The binder covers a surface of the RusA family crossover junction endodeoxyribonuclease from Eubacteriales where an exposed strand runs beside helices and loops bearing hydrophobic side chains. It is a 76-residue minibinder that pairs its second strand with that target strand and lays its first helix across the adjoining surface.

Target sequence: MCRSLVRIRYKAAAQGFRFPDDAQVVVQITARFPIPASKSKKVRFAMLAGQIKPAKKPDCDNIVKIVCDALNGFAYKDDAQVVLAQVAKEYTDEPRTDVSLWEV

Starting binder sequence: MLVKGRSTVDEAGRRRETIEVDLDSDEPARPSPNPNEFEYRVPRKSPDEDPMVAMARAIRRMLAALAERLARLAAQ

Here is the predicted structure of the unmutated complex.
Amino acid sequence: MCRSLVRIRYKAAAQGFRFPDDAQVVVQITARFPIPASKSKKVRFAMLAGQIKPAKKPDCDNIVKIVCDALNGFAYKDDAQVVLAQVAKEYTDEPRTDVSLWEV
Amino acid sequence: MLVKGRSTVDEAGRRRETIEVDLDSDEPARPSPNPNEFEYRVPRKSPDEDPMVAMARAIRRMLAALAERLARLAAQ
Repeated sequence: MCRSLVRIRYKAAAQGFRFPDDAQVVVQITARFPIPASKSKKVRFAMLAGQIKPAKKPDCDNIVKIVCDALNGFAYKDDAQVVLAQVAKEYTDEPRTDVSLWEV
Repeated sequence: MLVKGRSTVDEAGRRRETIEVDLDSDEPARPSPNPNEFEYRVPRKSPDEDPMVAMARAIRRMLAALAERLARLAAQ
């Protein structure tokens, strides 16, 4: 078995979290909203190009709090480990919420 | 709800986790041949459930599933 694979498996199992206790974590969130079907093709392209943004609920601060709270105790031991949290709202053809986490 | 997860580690050992939550999808979860990718269906508790609460629960279910899988791999 490769040594790097053993280290990754051992570290994850020993701590019970995706990230070690001393990790400095970035959380990036993109809330992707559906484009209403009533929009013209011109407005739809502007929304897909990022020229028009979803200025509506839920608020960015609420999104960050709920996502980081959900990650706490699962992805990391303490939300103090999050050194950067970013959130964006965008229009899309594939509505969803995307969450990315990584160490810095 | 349909939740998709992907976990990667670069050559420096830095982990990146990506989670996609589609609150309104009716599509079935599909098994992935890639061991770093998962799909998981999380039922809504009710039609009235707050979408942000549902999203938080979906994220937690995905992370728990990934942790269980990693623990099994580490025990091999």

All structures and binding outcomes here are computational estimates, and none has been measured. Every mutation is in the binder, and each mutant is built on and compared with the running best, initially the starting design.

## Mutant 1: Leu63Val

Leu63Val, in the binder's helix, leaves predicted affinity about the same. Leucine rests against target Leu71 and Phe74, whereas the shorter valine keeps only Phe74. Binder Ile59 picks up the contact with target Leu71, which may compensate. The starting design remains the running best.

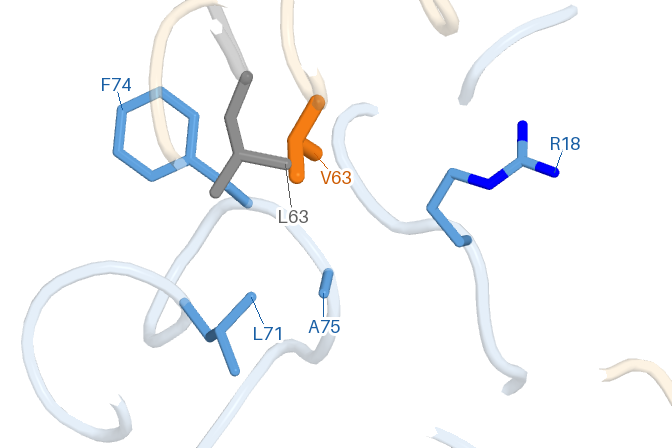
Leu63Val is shown with the old side chain in gray, the new one in orange, and target Arg18, Leu71, Phe74 and Ala75 in blue. Only one of the repeated predictions is pictured each time, with dashes for its possible hydrogen bonds; only those that persist from model to model count as bonds in the text.

## Mutant 2: Val21Thr

Val21Thr, in the pairing strand, is expected to hurt binding. Valine forms a backbone hydrogen bond with target Thr97, but the mutant cannot be placed reliably on the target. Threonine has a similar shape with a hydroxyl replacing a methyl, so added polarity may be the cost. Valine stays.

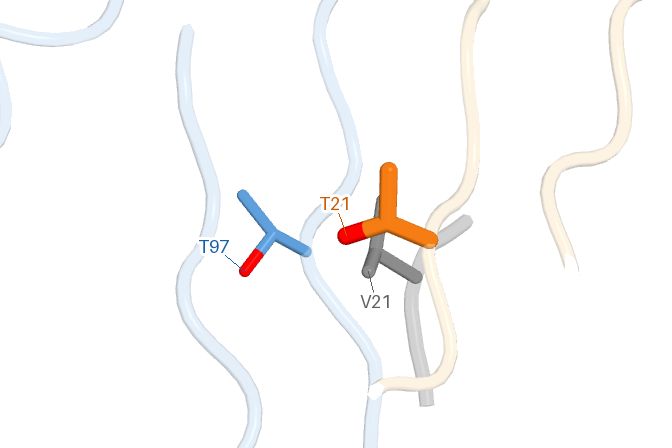
Val21Thr is shown beside target Thr97.

## Mutant 3: Arg15Trp

With Arg15Trp, in the same strand, the modelled interaction is essentially as strong as before. Arginine lies against target Phe19, and the broad indole also reaches target Arg9 and Arg18. The binder's helix gains contacts with target Tyr10 and Ala13, while binder Glu17 loses Phe19. The rearrangement brings no evident benefit and is not kept.

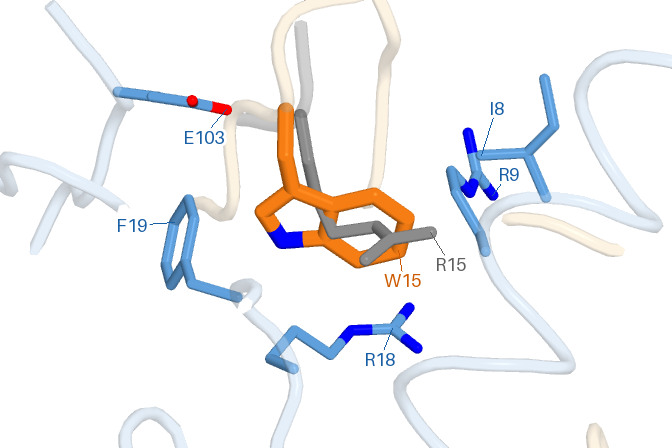
Arg15Trp appears with target Arg9, Arg18 and Phe19.

## Mutant 4: Glu20Asp + Leu63Ala

Predicted affinity decreases with Glu20Asp + Leu63Ala, and both are dropped. In the strand, Glu20 forms a salt bridge with target Arg96 while sitting near the like-charged Asp98; in the helix, Leu63 covers target Leu71 and Phe74. Shortening either side chain could cost contacts, but the mutant has no dependable bound model, and the effects cannot be separated.

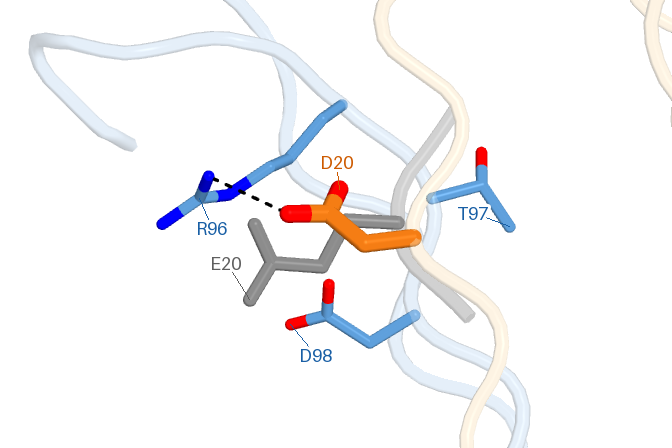
Glu20Asp is shown with target Arg96, Thr97 and Asp98.

## Mutant 5: Leu66Trp

Leu66Trp, in the helix, is predicted to boost binding greatly. Leucine has no consistent target partner, whereas tryptophan reaches Phe17 in a target loop. Its large aromatic ring plausibly buries hydrophobic surface that leucine cannot cover.

Binder Ala64 and Leu70 also gain contacts, with target Phe74 and Ala13 respectively. Meanwhile, binder Glu20 loses its salt bridge to target Arg96, and binder Arg60 its hydrogen bond to the backbone of target Asp69, suggesting that the new packing outweighs these polar links. This mutant becomes the running best.

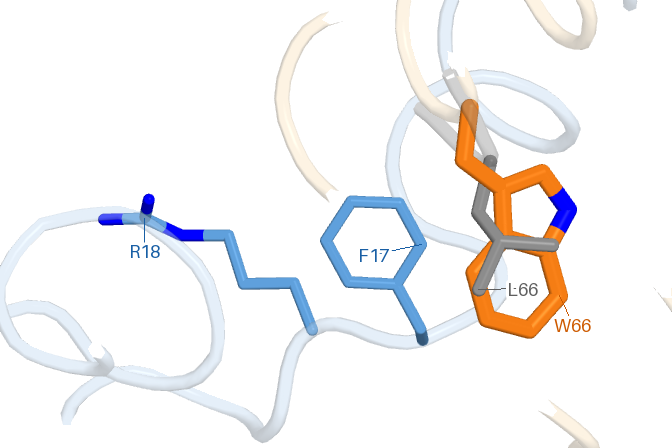
Leu66Trp is shown beside target Phe17 and Arg18.

## Mutant 6: Leu63Val

With Trp66 in place, Leu63Val makes the modelled interaction weaker. Leucine now touches target Phe17 and Phe74. Valine keeps only Phe74, and binder Ala64 loses its own contact with that ring. A mutation that was neutral earlier may matter here because leucine's length lets it span both aromatics. Leucine is retained.

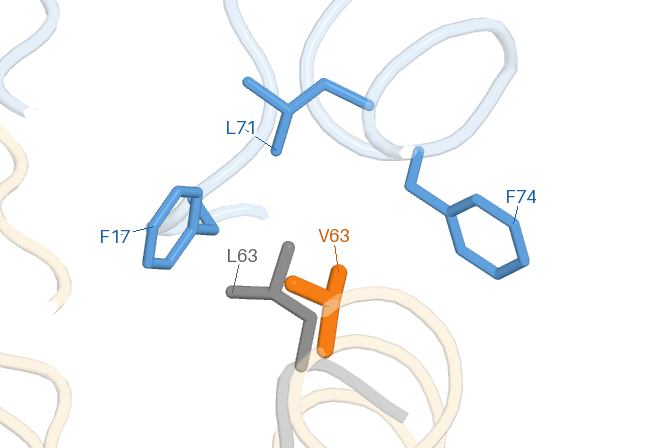
Leu63Val appears among target Phe17, Leu71 and Phe74.

## Mutant 7: Asp22Leu + Ala56Gly

Predicted affinity increases with Asp22Leu + Ala56Gly. Strand position 22 only grazes target Arg96 before and after, as helix position 56 does target Ile66 and Ala70. Elsewhere, binder Leu63 regains target Leu71. Removing a charge or letting the helix settle closer might help, but these light contacts explain little, and neither mutation can take sole credit. Both join Trp66 in the running best.

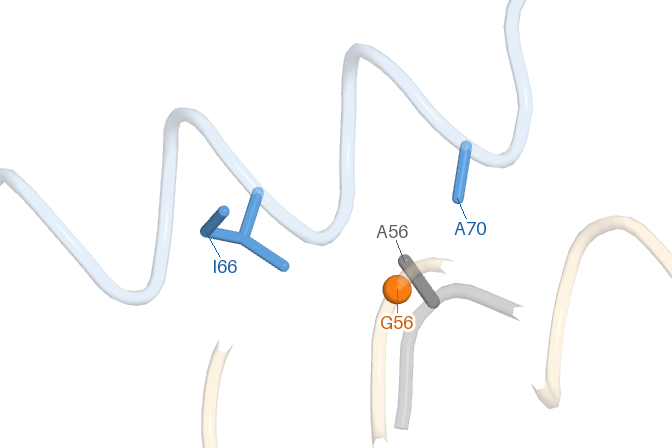
Ala56Gly is shown with target Ile66 and Ala70.

## Mutant 8: Glu17Asp + Leu73Ser

Glu17Asp + Leu73Ser is predicted to diminish binding and is set aside. In the strand, aspartate preserves glutamate's contacts with target Phe17, Phe19 and Leu101, including the backbone hydrogen bond to Leu101. Late in the helix, serine gives up only a glancing touch on target Tyr10. The contacts do not account for the decline.

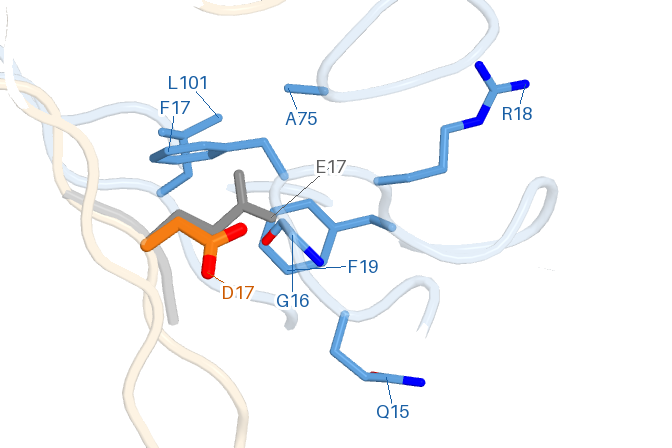
Glu17Asp appears with target Phe17, Phe19 and Leu101.

## Mutant 9: Leu63Met + Ala64Leu

The helix pair Leu63Met + Ala64Leu makes little difference to predicted affinity. Methionine keeps target Phe17 and Phe74 while trading Leu71 for Ala75, and Leu64 adds target Tyr10 to its Phe74 contact. This patch seems to accept other long hydrophobic side chains without rewarding extra bulk. The running best stands.

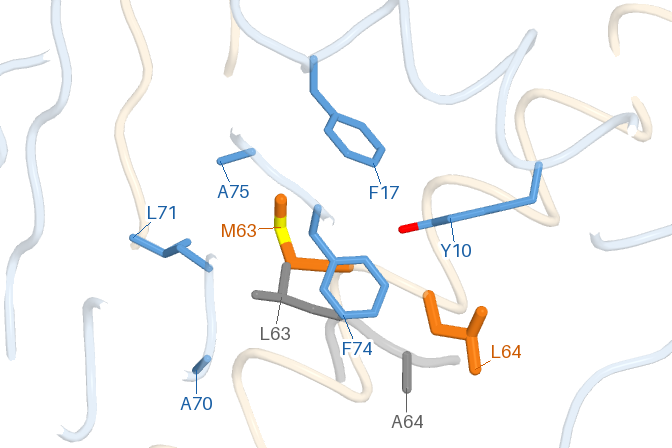
Leu63Met + Ala64Leu is shown with target Tyr10, Phe17, Leu71, Phe74 and Ala75.

## Mutant 10: Arg16Ala + Ile59Leu

Arg16Ala + Ile59Leu is expected neither to help nor to hurt. Alanine largely gives up the strand's contact with target Trp102, while leucine in the helix reaches target Val67 as well as Ala70. New contacts also form with target Tyr10, Ala13 and Ala14. Gains and losses may cancel, or each may be minor. Neither mutation is kept.

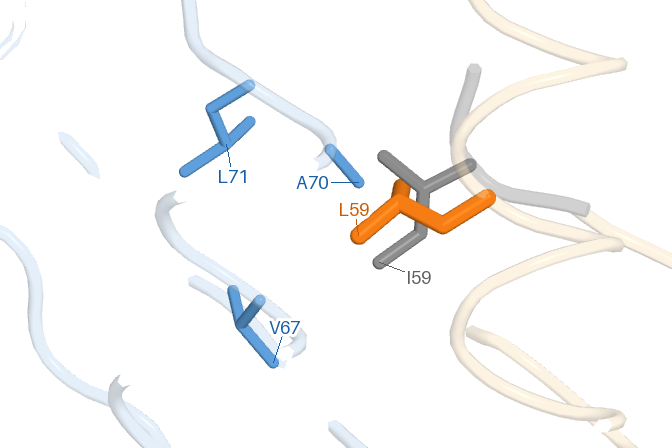
Ile59Leu is shown beside target Val67, Ala70 and Leu71.

## Mutant 11: Arg16Asn

Predicted affinity holds steady with Arg16Asn. Arginine lies against target Trp102, while asparagine merely brushes it and Leu101; binder Asn36 gains a hydrogen bond to the backbone of target Gly16. The arginine's contact with the aromatic ring therefore looks dispensable, though the running best keeps it.

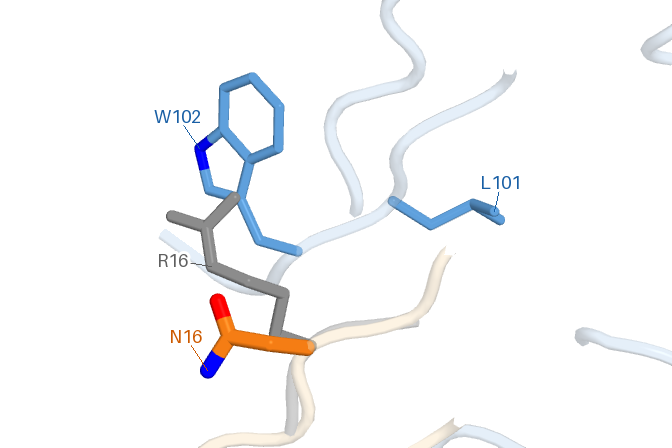
Arg16Asn appears next to target Leu101 and Trp102.

## Mutant 12: Val21Asp

The modelled interaction gets far weaker with Val21Asp, which is discarded. Valine's backbone pairs with target Thr97, whereas the mutant yields no trustworthy bound arrangement. Aspartate is a poor strand former and is costly to bury. Together with the threonine result, this suggests that the position needs a nonpolar side chain.

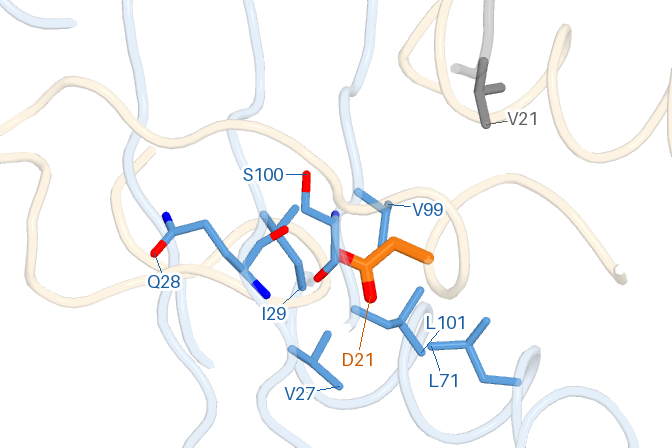
Val21Asp is overlaid on the earlier design's pose, with target Val27, Ile29, Leu71, Val99 and Leu101.

## Mutant 13: Arg14Lys

Arg14Lys, early in the pairing strand, has no appreciable effect on predicted binding. Both side chains rest against target Glu103, as seems reasonable for two long, positively charged residues. Arginine stays.

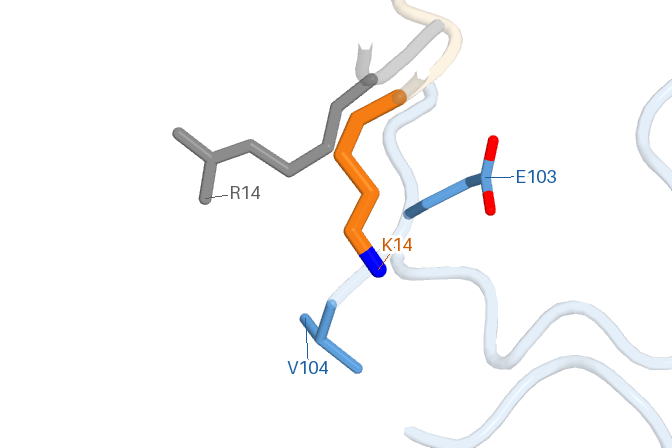
Arg14Lys is shown with target Glu103 and Val104.

## Mutant 14: Arg14Asn + Gln76Ile

Arg14Asn + Gln76Ile is expected to hurt binding. Asparagine loses the contact with target Glu103, and isoleucine at the binder's previously unengaged C-terminus only skims target Arg7. Binder Leu63 also loses target Leu71, although binder Thr18 gains target Ser100. Either mutation could be responsible, and neither is carried forward.

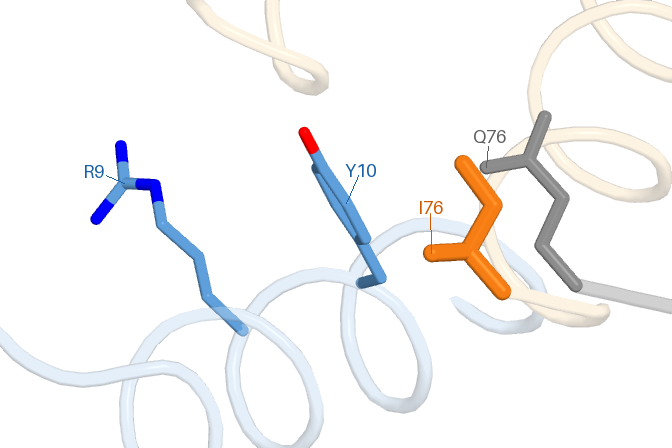
Gln76Ile appears with target Arg9 and Tyr10.

## Mutant 15: Leu22Phe

Predicted affinity is about level after Leu22Phe. Where leucine hardly meets target Arg96, the larger ring lies against both Arg96 and Glu94, and binder Glu20 recovers its salt bridge to Arg96. Extra contact at this polar end of the target strand appears to be worth little, and leucine remains.

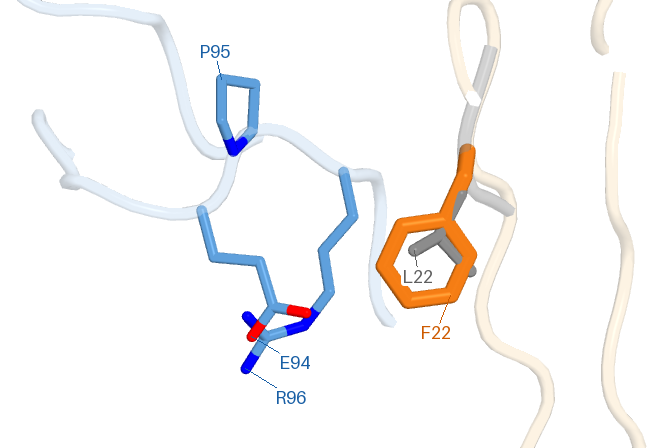
Leu22Phe is shown beside target Glu94, Pro95 and Arg96.

## Mutant 16: Ile19Val + Gly56Lys

Ile19Val + Gly56Lys is predicted to diminish binding sharply. Valine preserves the strand's backbone hydrogen bond to target Val99. Lysine, replacing a glycine that scarcely meets the target, presses against target Asp69 and Ala70 and forms a salt bridge with Asp69.

However, binder Ala67 and Leu70 lose target Phe17, and binder Glu17 loses its packing against target Leu101. The long lysine may displace the helix at a cost the salt bridge cannot repay, though this pair alone cannot establish that. Both mutations are dropped.

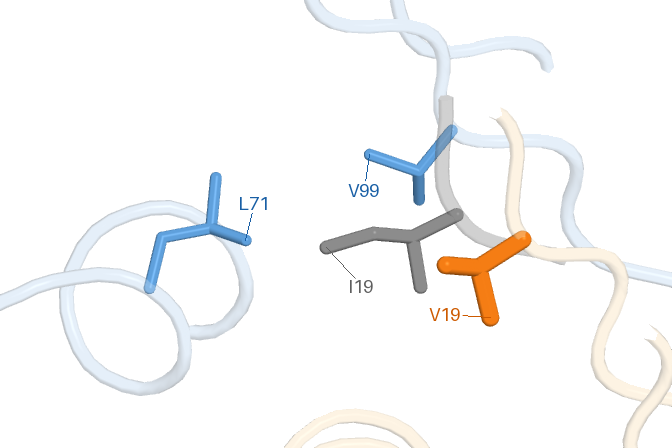
Ile19Val is shown with target Leu71 and Val99.

## Mutant 17: Arg14His

Arg14His leaves the modelled interaction about as strong and is not adopted. Histidine fails to keep arginine's contact with target Glu103, so losing that contact is unlikely to explain the Arg14Asn + Gln76Ile result by itself.

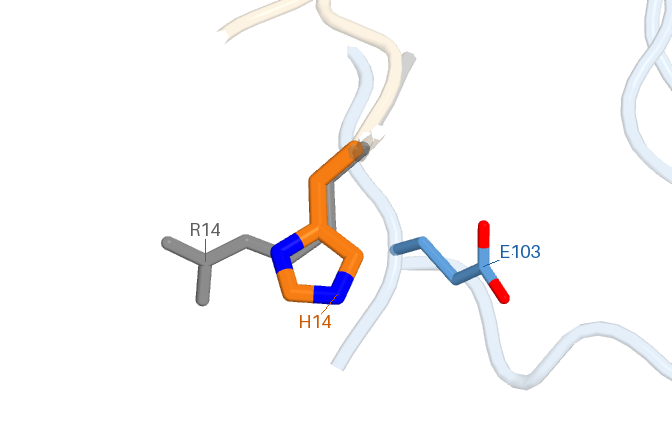
Arg14His appears beside target Glu103.

## Mutant 18: Ile19Val

With Ile19Val alone, predicted affinity decreases. The backbone bond to target Val99 persists, and nearby binder residues even gain target Gly16 and Ser100, so the contacts offer no clear cause. The smaller valine may fill the space between strand and helix less well. The decline is milder than with Ile19Val + Gly56Lys, suggesting that lysine adds its own penalty. Isoleucine stays.

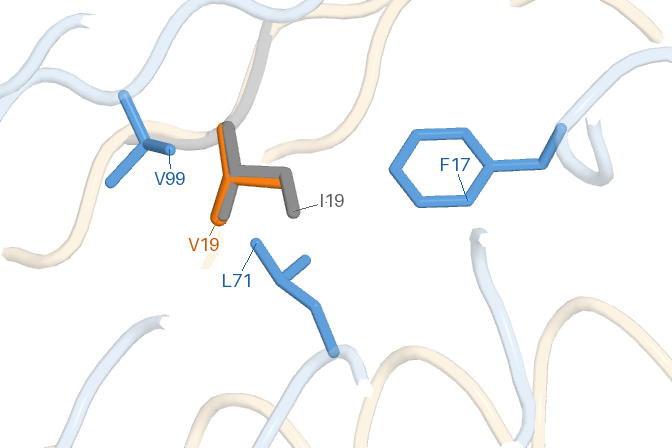
Ile19Val is shown among target Phe17, Leu71 and Val99.

## Mutant 19: Arg16Met + Ala67Arg

The modelled interaction gets weaker with Arg16Met + Ala67Arg, and neither is kept. Methionine maintains the contact with target Trp102. In the helix, Arg67 touches target Phe74 and hydrogen bonds to its backbone, but approaches the like-charged target Arg18, and binder positions 67 and 70 both lose target Phe17. Since position 16 tolerates other changes, Arg67 is the likelier cause, although it is not tested alone.

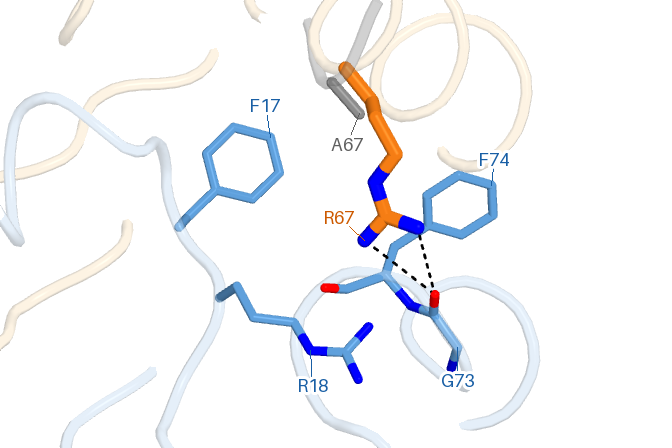
Ala67Arg appears with target Phe17, Arg18, Gly73 and Phe74.

## The overall best design

The best design carries Asp22Leu + Ala56Gly + Leu66Trp. Its interface is modelled with confidence, and it ranks far above the starting design in predicted binding.

Final binder sequence: MLVKGRSTVDEAGRRRETIEVLLDSDEPARPSPNPNEFEYRVPRKSPDEDPMVAMGRAIRRMLAAWAERLARLAAQ

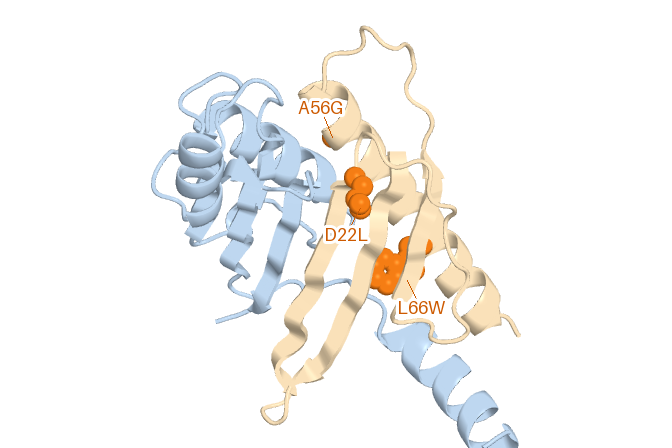
The whole complex is shown with the target in pale blue, the binder in pale orange, and Asp22Leu + Ala56Gly + Leu66Trp as orange spheres.

## What this target wants from a binder

The predictions favor a paired strand beside a hydrophobic helix face. Binder positions 17, 19 and 21 make backbone hydrogen bonds to target Leu101, Val99 and Thr97. Side chains still matter there: isoleucine is preferred to valine at 19, and valine to threonine or, especially, aspartate at 21.

On the helix, the clearest preference is for tryptophan at 66, against target Phe17. Position 63 suits a hydrophobic side chain long enough to span target Phe17 and Phe74, while binder Ala67 and Leu70 complete the cover over Phe17. Glycine at 56 and leucine at 22 are favored as a pair. Binder positions 14 to 16 each accept some substitution with little predicted effect.

The models argue against polar residues at 21, shorter side chains at 19 or 63, and probably long, charged residues at 56 or 67. A new salt bridge or hydrogen bond is not expected to pay off when it comes with lost packing around target Phe17.